The target is the dimerisation and phosphoacceptor domain of a signal transduction histidine kinase from a Gemmatimonadaceae bacterium.

Target sequence: MDQSSNRAKLAEVRHTLNNPLTALLTEAQLLQLEELPDEQKQSVDRIVELCRRTIDAVKQLDNILLTE

The binder is a nanobody, numbered sequentially along its chain.

Starting sequence: QVQLVESGGGVVQPGRSLRLSCAASGSIFRIVAMGWYRQAPGKQRELVASIRSSNGRTNYADSVKGRFTISRDNSKNTMYLQMNSLKPEDTAVYYCYALILTRDDGGGLESYGYWGQGTQVTVSS

Folding the sequences together gives this model.
Amino acid sequence: MDQSSNRAKLAEVRHTLNNPLTALLTEAQLLQLEELPDEQKQSVDRIVELCRRTIDAVKQLDNILLTE
Amino acid sequence: QVQLVESGGGVVQPGRSLRLSCAASGSIFRIVAMGWYRQAPGKQRELVASIRSSNGRTNYADSVKGRFTISRDNSKNTMYLQMNSLKPEDTAVYYCYALILTRDDGGGLESYGYWGQGTQVTVSS
Repeated sequence: MDQSSNRAKLAEVRHTLNNPLTALLTEAQLLQLEELPDEQKQSVDRIVELCRRTIDAVKQLDNILLTE
Repeated sequence: QVQLVESGGGVVQPGRSLRLSCAASGSIFRIVAMGWYRQAPGKQRELVASIRSSNGRTNYADSVKGRFTISRDNSKNTMYLQMNSLKPEDTAVYYCYALILTRDDGGGLESYGYWGQGTQVTVSS
């Protein structure tokens, strides 16, 4: 199996995962620009953090798989 | 790199007006929203106004409604804050904020908030 074909497939899967995660992150960041009760503000902040960590994890996994 | 540069701060008498500007530059795919925050000595930073790029929706702190107007020049990646009827309690450092999509090395989009360095507004007789 040609590794360049596998790299293209892995990049496609990475984008398929990260595109909706980035959209979710953006929506949460837009909520941070609203007046929210403290409890909801804390929840939105947590959602932003979790989205960013998940996006970073997907990037790390993709990098590991491509270097093999 | 994304950079935000504020201008327009200064010292003015109560009742006067100022207009702040914020220009965004650098590796920008899309500006999603922009806003102004302020921080007075001894107080927490607070949102003053924001504007969404997609539909122009604005949001204002109650303390500035009717006096401040946020606007955007889409052709220049520049945001403005028109501050009318200024009061001593408006004295603060004003910070530009922008929520911006940038492209990473793999062609994907990243969403980050960026801050300017701040501009001082002082309302004093």

The site is mostly helical, running from polar target residues around Thr22 and Thr26, past the hydrophobic Leu30 and Leu33, to an acidic loop at Glu34. All structures and binding changes here are computed predictions, not observations. Each variant mutates the template, meaning the best binder so far.

## Variant 1: position 101

Leu101 in CDR3 only grazes target Thr26. How would you characterise the effect of Leu101Asn?

Result: Predicted binding is severely impaired, and the template stays. No reliable pose emerges, and so slight an original contact does not explain the loss.

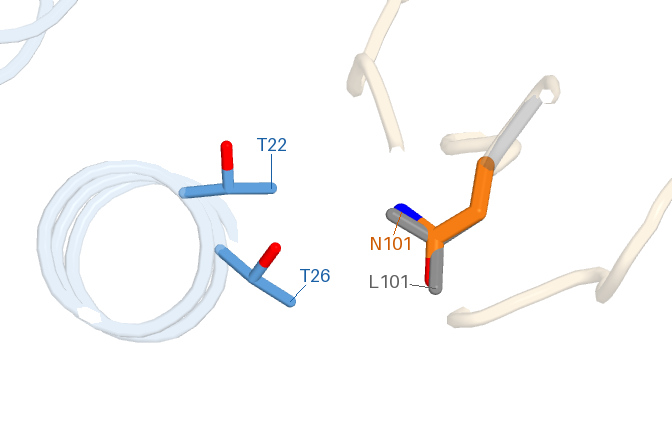
Leu101Asn is overlaid on the template's pose near Thr22 and Thr26, with the old side chain gray, the new one orange and target residues blue. Dashes in these pictures mark polar contacts in a single prediction; the discussion ignores those that don't recur across predictions.

## Variant 2: position 111

Ser111 in CDR3 rests against target Leu25 and hydrogen-bonds to Thr26 and Gln29, while its backbone bonds to target Gln29 and Arg52. Can you tell whether Ser111Gln improves affinity?

Result: No, predicted affinity drops, and the mutation is discarded. The placement becomes uncertain. Glutamine can also hydrogen-bond, but is probably too long for serine's niche.

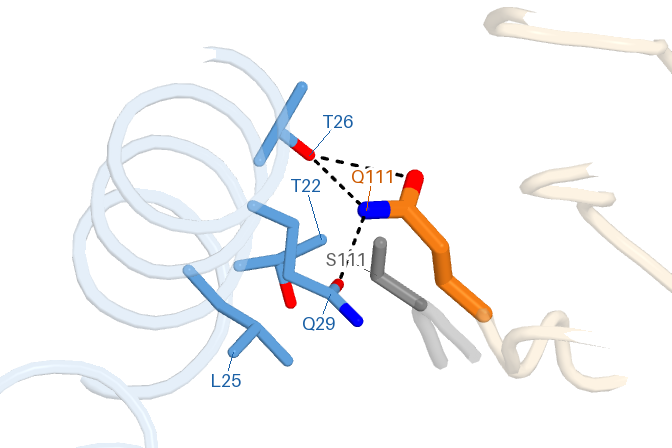
Ser111Gln is shown with target Thr22, Leu25, Thr26 and Gln29.

## Variant 3: positions 28, 110 and 112

Ile28 in CDR1 has no lasting target contact. In CDR3, Glu110 forms a salt bridge with target Lys59, and Tyr112 lies against target Arg52. Does Ile28Asp/Glu110Val/Tyr112Ile strengthen the hold?

Result: Yes, modelled binding strengthens, and this becomes the template. Asp28 and Ile112 make no stable contact, Val110 brushes target Thr22, and binder Leu109 now nestles against that threonine. The loop may sit better despite the lost salt bridge, but no single mutation can be credited.

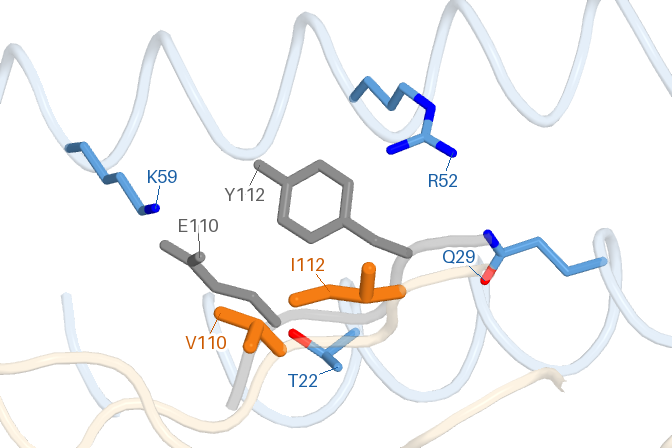
Glu110Val and Tyr112Ile are shown with target Thr22, Gln29, Arg52 and Lys59.

## Variant 4: positions 32, 101, 104 and 111

Val32 in CDR1 contacts target Thr26 and Leu30. In CDR3, Leu101 and Asp104 skim target Thr26 and Lys59 respectively, and Ser111 bonds to Thr26 and Gln29. Does Val32Leu/Leu101Met/Asp104Gly/Ser111Arg retain, exceed or fall short of the template's binding?

Result: It falls far short in the prediction and is dropped. There is no dependable pose. Crowding by the long Arg111 is plausible, though the other mutations may contribute.

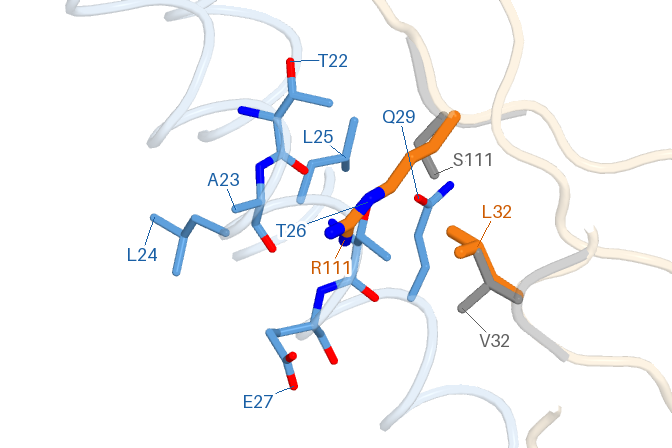
Ser111Arg and Val32Leu are overlaid on the template's pose near target Thr22, Leu25, Thr26 and Gln29.

## Variant 5: position 111

Ser111 sits beside target Leu25, hydrogen-bonded to Thr26 and Gln29. What is the outcome of Ser111Tyr?

Result: Computed binding is greatly impaired, so serine stays. The binder finds no convincing position. Tyrosine keeps a hydroxyl but carries it beyond a bulky ring, which again suggests limited room.

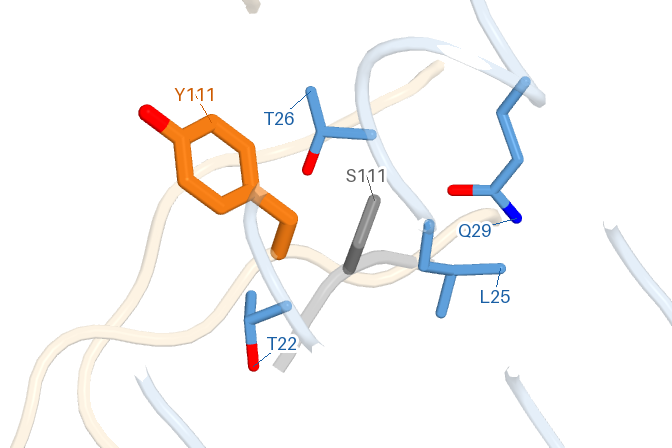
Ser111Tyr is shown with target Thr22, Leu25, Thr26 and Gln29.

## Variant 6: position 50

Ser50 in CDR2 touches target Leu33 and hydrogen-bonds to its backbone. Would you say Ser50Leu improves affinity?

Result: No, expected affinity drops, and the template stands. The binder adopts a different pose, with Leu50 against target Thr26, Gln29 and Leu30. Leucine cannot supply the side-chain hydrogen bond, and its bulk probably displaces the binder.

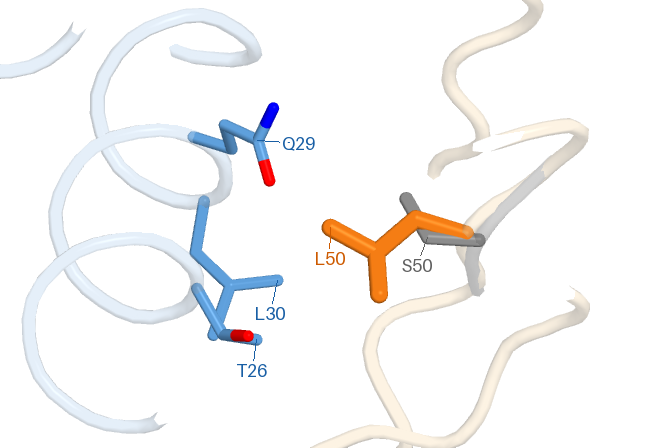
Ser50Leu is shown with target Thr26, Gln29 and Leu30, the old binder superimposed on the new pose.

## Variant 7: position 108

Gly108 in CDR3 makes no persistent contact with the target. Does Gly108Asp tighten binding?

Result: Yes, predicted binding strengthens, and Asp108 joins the template. It forms a salt bridge with target Arg14, hydrogen-bonds to His15 and leans on Asn18. A short, negative side chain appears well matched to this polar, basic patch.

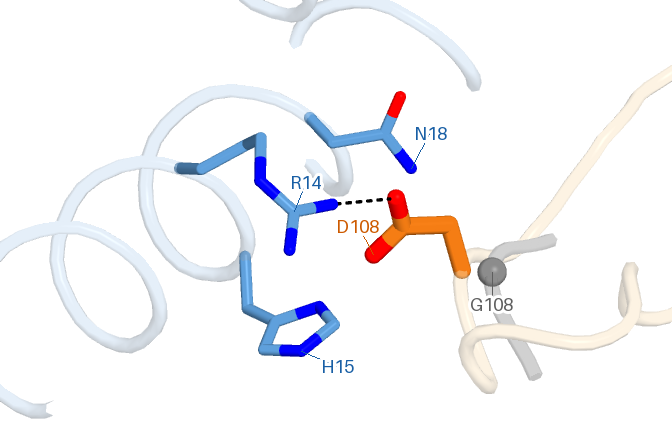
Gly108Asp is shown with target Arg14, His15 and Asn18.

## Variant 8: positions 52, 59, 99 and 108

In CDR2, Arg52 contacts target Leu30 and pairs with Glu34, which binder Asn59 also touches. In CDR3, Leu99 lies against target Gln29 and Leu30, and Asp108 engages Arg14, His15 and Asn18. How does Arg52Ile/Asn59Met/Leu99Phe/Asp108Leu compare with the template?

Result: Its modelled binding falls far short, and it is set aside. No trustworthy pose remains. Removing the charges behind salt bridges at both ends of the site is a likely cause, though untested separately.

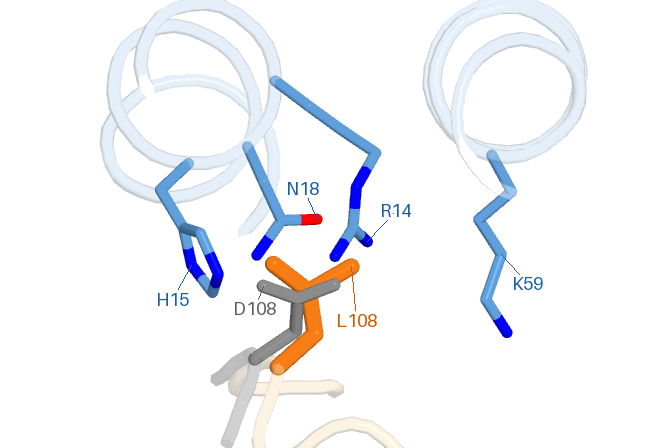
Asp108Leu is shown with target Arg14, His15, Asn18 and Lys59.

## Variant 9: positions 99, 106, 108 and 109

In CDR3, Leu99 meets target Gln29 and Leu30, Gly106 grazes His15, and Asp108 pairs with Arg14. Leu109 rests on target Thr22 and bonds through its backbone to Asn18 and Thr22. How would you describe the effect of Leu99Asn/Gly106Glu/Asp108Ser/Leu109Gln?

Result: Predicted binding is badly impaired, and the template stays. The pose is unresolved. Trading both leucines for polar amides while neutralising position 108 probably sacrifices packing and charge pairing together.

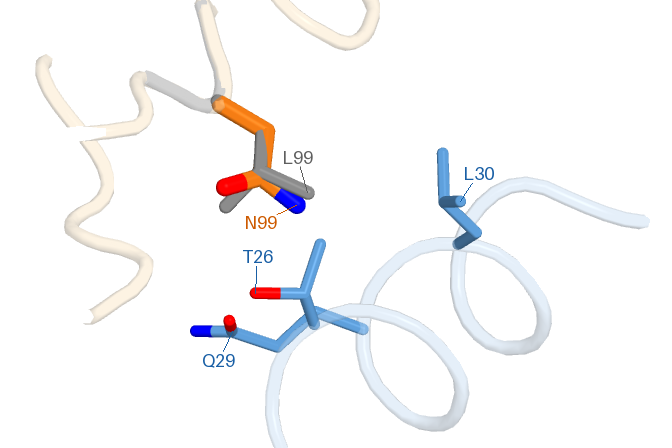
Leu99Asn is overlaid on the template's pose near target Thr26, Gln29 and Leu30.

## Variant 10: positions 31, 54, 55 and 101

Ile31 in CDR1, and Ser54 and Asn55 in CDR2, have no regular target contact. Leu101 lightly touches target Thr22 and Thr26. Can you judge whether Ile31Leu/Ser54Ala/Asn55Asp/Leu101Asn improves affinity?

Result: Yes, computed affinity improves, and all four mutations enter the template. Asn101 hydrogen-bonds to target Thr26, a natural partner for an amide, while the others still make no lasting contact. Yet Leu101Asn alone was strongly unfavorable in the starting design, so its value seems to depend on the accompanying or earlier mutations.

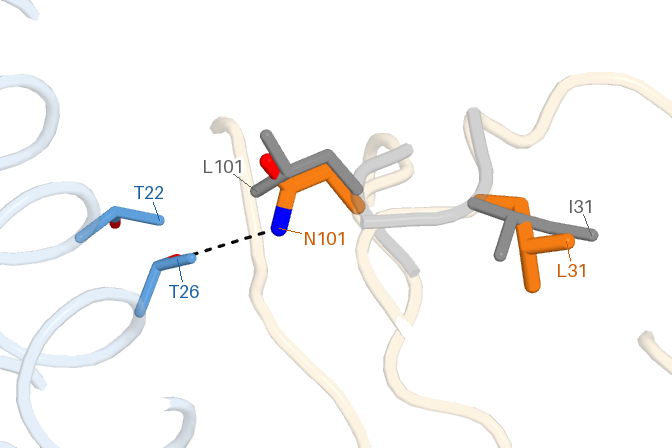
Leu101Asn and Ile31Leu are shown with target Thr22 and Thr26.

## Variant 11: position 53

Ser53 in CDR2 has no stable partner on the target. Does Ser53Ala strengthen the hold?

Result: No, predicted binding stays roughly where it was, and serine is kept. Alanine has no partner either, so the hydroxyl seems to matter little.

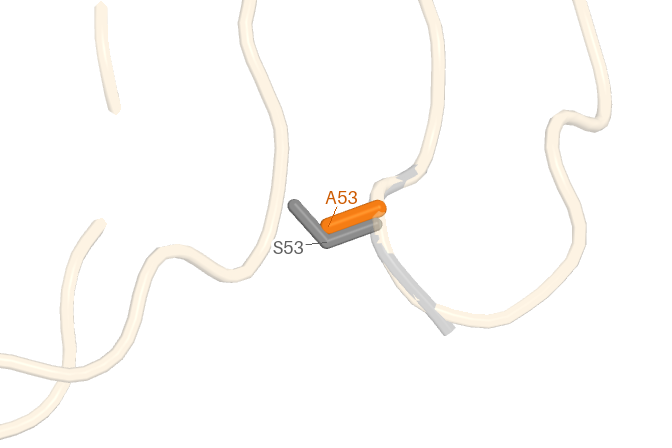
Ser53Ala is shown with no target residue close enough to draw.

## Variant 12: positions 52, 99 and 111

Binder Arg52 contacts target Leu30 and Glu34, Leu99 meets Gln29 and Leu30, and Ser111 bonds to Thr26 and Gln29. Does Arg52Leu/Leu99Asp/Ser111Gly match, exceed or fall short of the template?

Result: Expected binding falls far short, and the variant is dropped. It has no credible pose. Losing the salt bridge, losing serine's hydroxyl and putting a charge beside target Leu30 could each contribute.

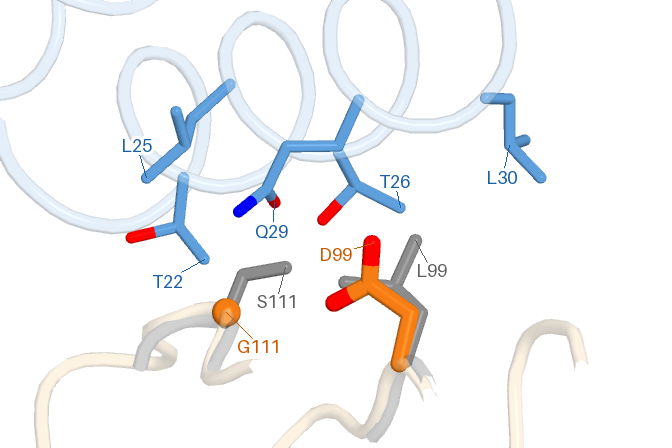
Leu99Asp and Ser111Gly are overlaid on the template's pose near target Leu25, Thr26, Gln29 and Leu30.

## Variant 13: position 99

Leu99 fits against target Gln29 and Leu30. What outcome do you expect from Leu99Tyr?

Result: Modelled binding is heavily impaired, so leucine stays. No clear pose is found. Together with the phenylalanine, asparagine and aspartate variants, this suggests a need for a medium-sized aliphatic side chain, though only tyrosine is tested alone.

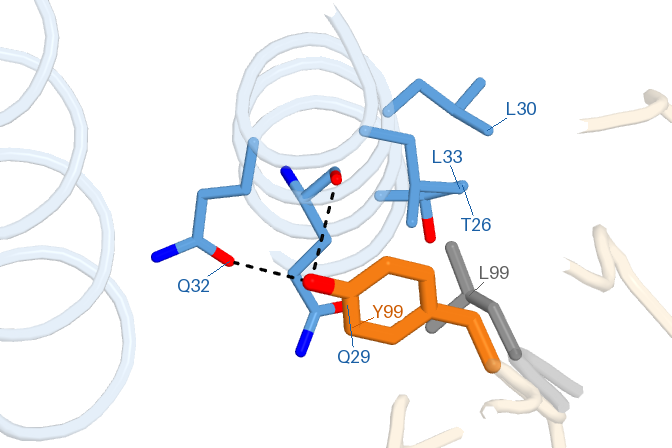
Leu99Tyr is shown with target Thr26, Gln29, Leu30, Gln32 and Leu33.

## Variant 14: positions 32, 109 and 110

Binder Val32 contacts target Thr26 and Leu30. Leu109 rests on target Thr22, with backbone bonds to it and Asn18, and Val110 brushes Thr22. Would you say Val32Pro/Leu109Trp/Val110Ile improves affinity?

Result: No, predicted affinity drops, and the template stands. Pro32 keeps only target Thr26, Trp109 keeps only the backbone bond to Thr22, and Ile110 skims Thr22 and Lys59. Binder Asn59 also loses a hydrogen bond to the backbone of target Glu35. The new shapes apparently fit the helix less closely.

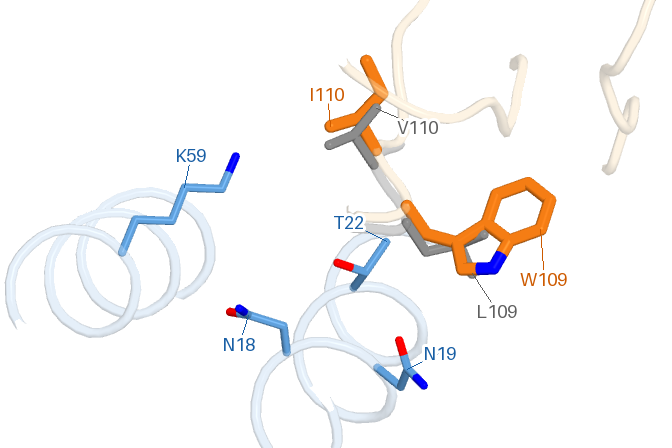
Leu109Trp and Val110Ile are shown with target Asn18, Asn19, Thr22 and Lys59.

## Variant 15: positions 97, 107 and 108

In CDR3, Tyr97 lies against target Leu33, Gly107 grazes His15, and Asp108 engages Arg14, His15 and Asn18. Does Tyr97Trp/Gly107Pro/Asp108Thr tighten binding?

Result: No, computed binding gets much weaker, and the mutations are discarded. Trp97 still meets target Leu33, and Pro107 presses against His15. Thr108 touches Asn18 and hydrogen-bonds to Arg14, but loses the salt bridge and the His15 bond. Binder Tyr37, Leu47 and Asn59 lose contacts with target Leu33, Glu34 and Glu35 respectively, so both ends of the interface seem to loosen.

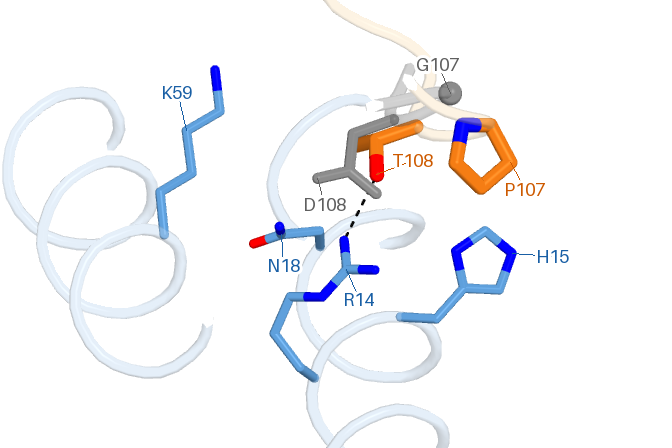
Asp108Thr and Gly107Pro are shown with target Arg14, His15, Asn18 and Lys59.

## Variant 16: position 102

Thr102 in CDR3 makes no sustained target contact. Does Thr102Glu retain, exceed or fall short of the template's binding?

Result: It roughly retains predicted binding, and the template is unchanged. Glu102 finds no partner. Binder Ser111 settles against target Thr26 while Asp108 slips off Asn18, with little apparent net effect.

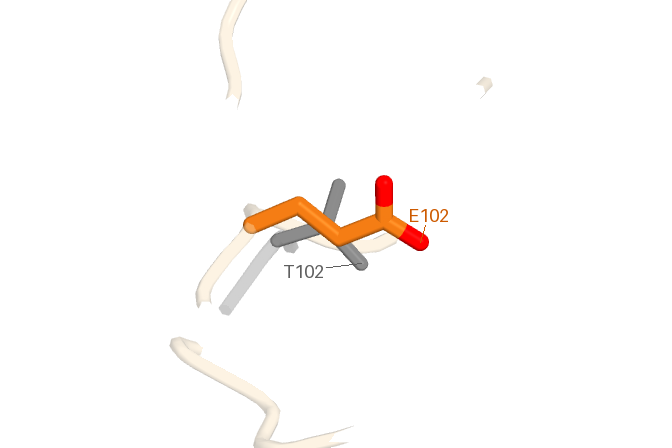
Thr102Glu is shown with no target residue near enough to draw.

## The best design and its interface

Variant 10 is the best overall, carrying Ile28Asp/Ile31Leu/Ser54Ala/Asn55Asp/Leu101Asn/Gly108Asp/Glu110Val/Tyr112Ile. It is predicted to bind far better than the start, although its modelled interface is only moderately certain.

Final sequence: QVQLVESGGGVVQPGRSLRLSCAASGSDFRLVAMGWYRQAPGKQRELVASIRSADGRTNYADSVKGRFTISRDNSKNTMYLQMNSLKPEDTAVYYCYALINTRDDGGDLVSIGYWGQGTQVTVSS

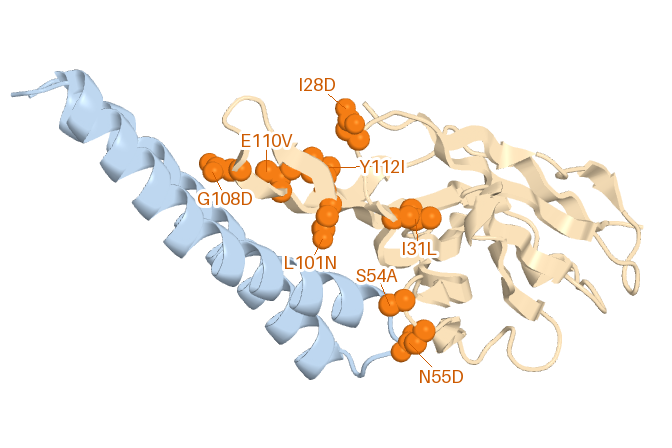
The final complex shows the target in pale blue and the binder in pale orange, with side chains that differ from the start as orange spheres.

The predictions favor complementary charges at both ends of the site: binder Asp108 against target Arg14 and His15, and binder Arg52 against target Glu34. Gly108Asp is the only gain traced to a single mutation. Binder Asp104 also pairs with target Lys59.

Between the ends, they favor modest aliphatic side chains, with binder Val32 and Leu99 against target Leu30 and binder Leu109 against Thr22. Binder Tyr37, Leu47 and Tyr97 surround target Leu33. Small polar residues supply hydrogen bonds: binder Ser50 to the target's Leu33 backbone, Ser111 to Thr26 and Gln29, and, in a suitable background, Asn101 to Thr26.

The predictions argue against enlarging binder Ser50 or Ser111 and against an aromatic ring at position 99. Less directly, since these mutations come in groups, they also discourage polar residues at 99 and removing the charge at binder position 52 or 108.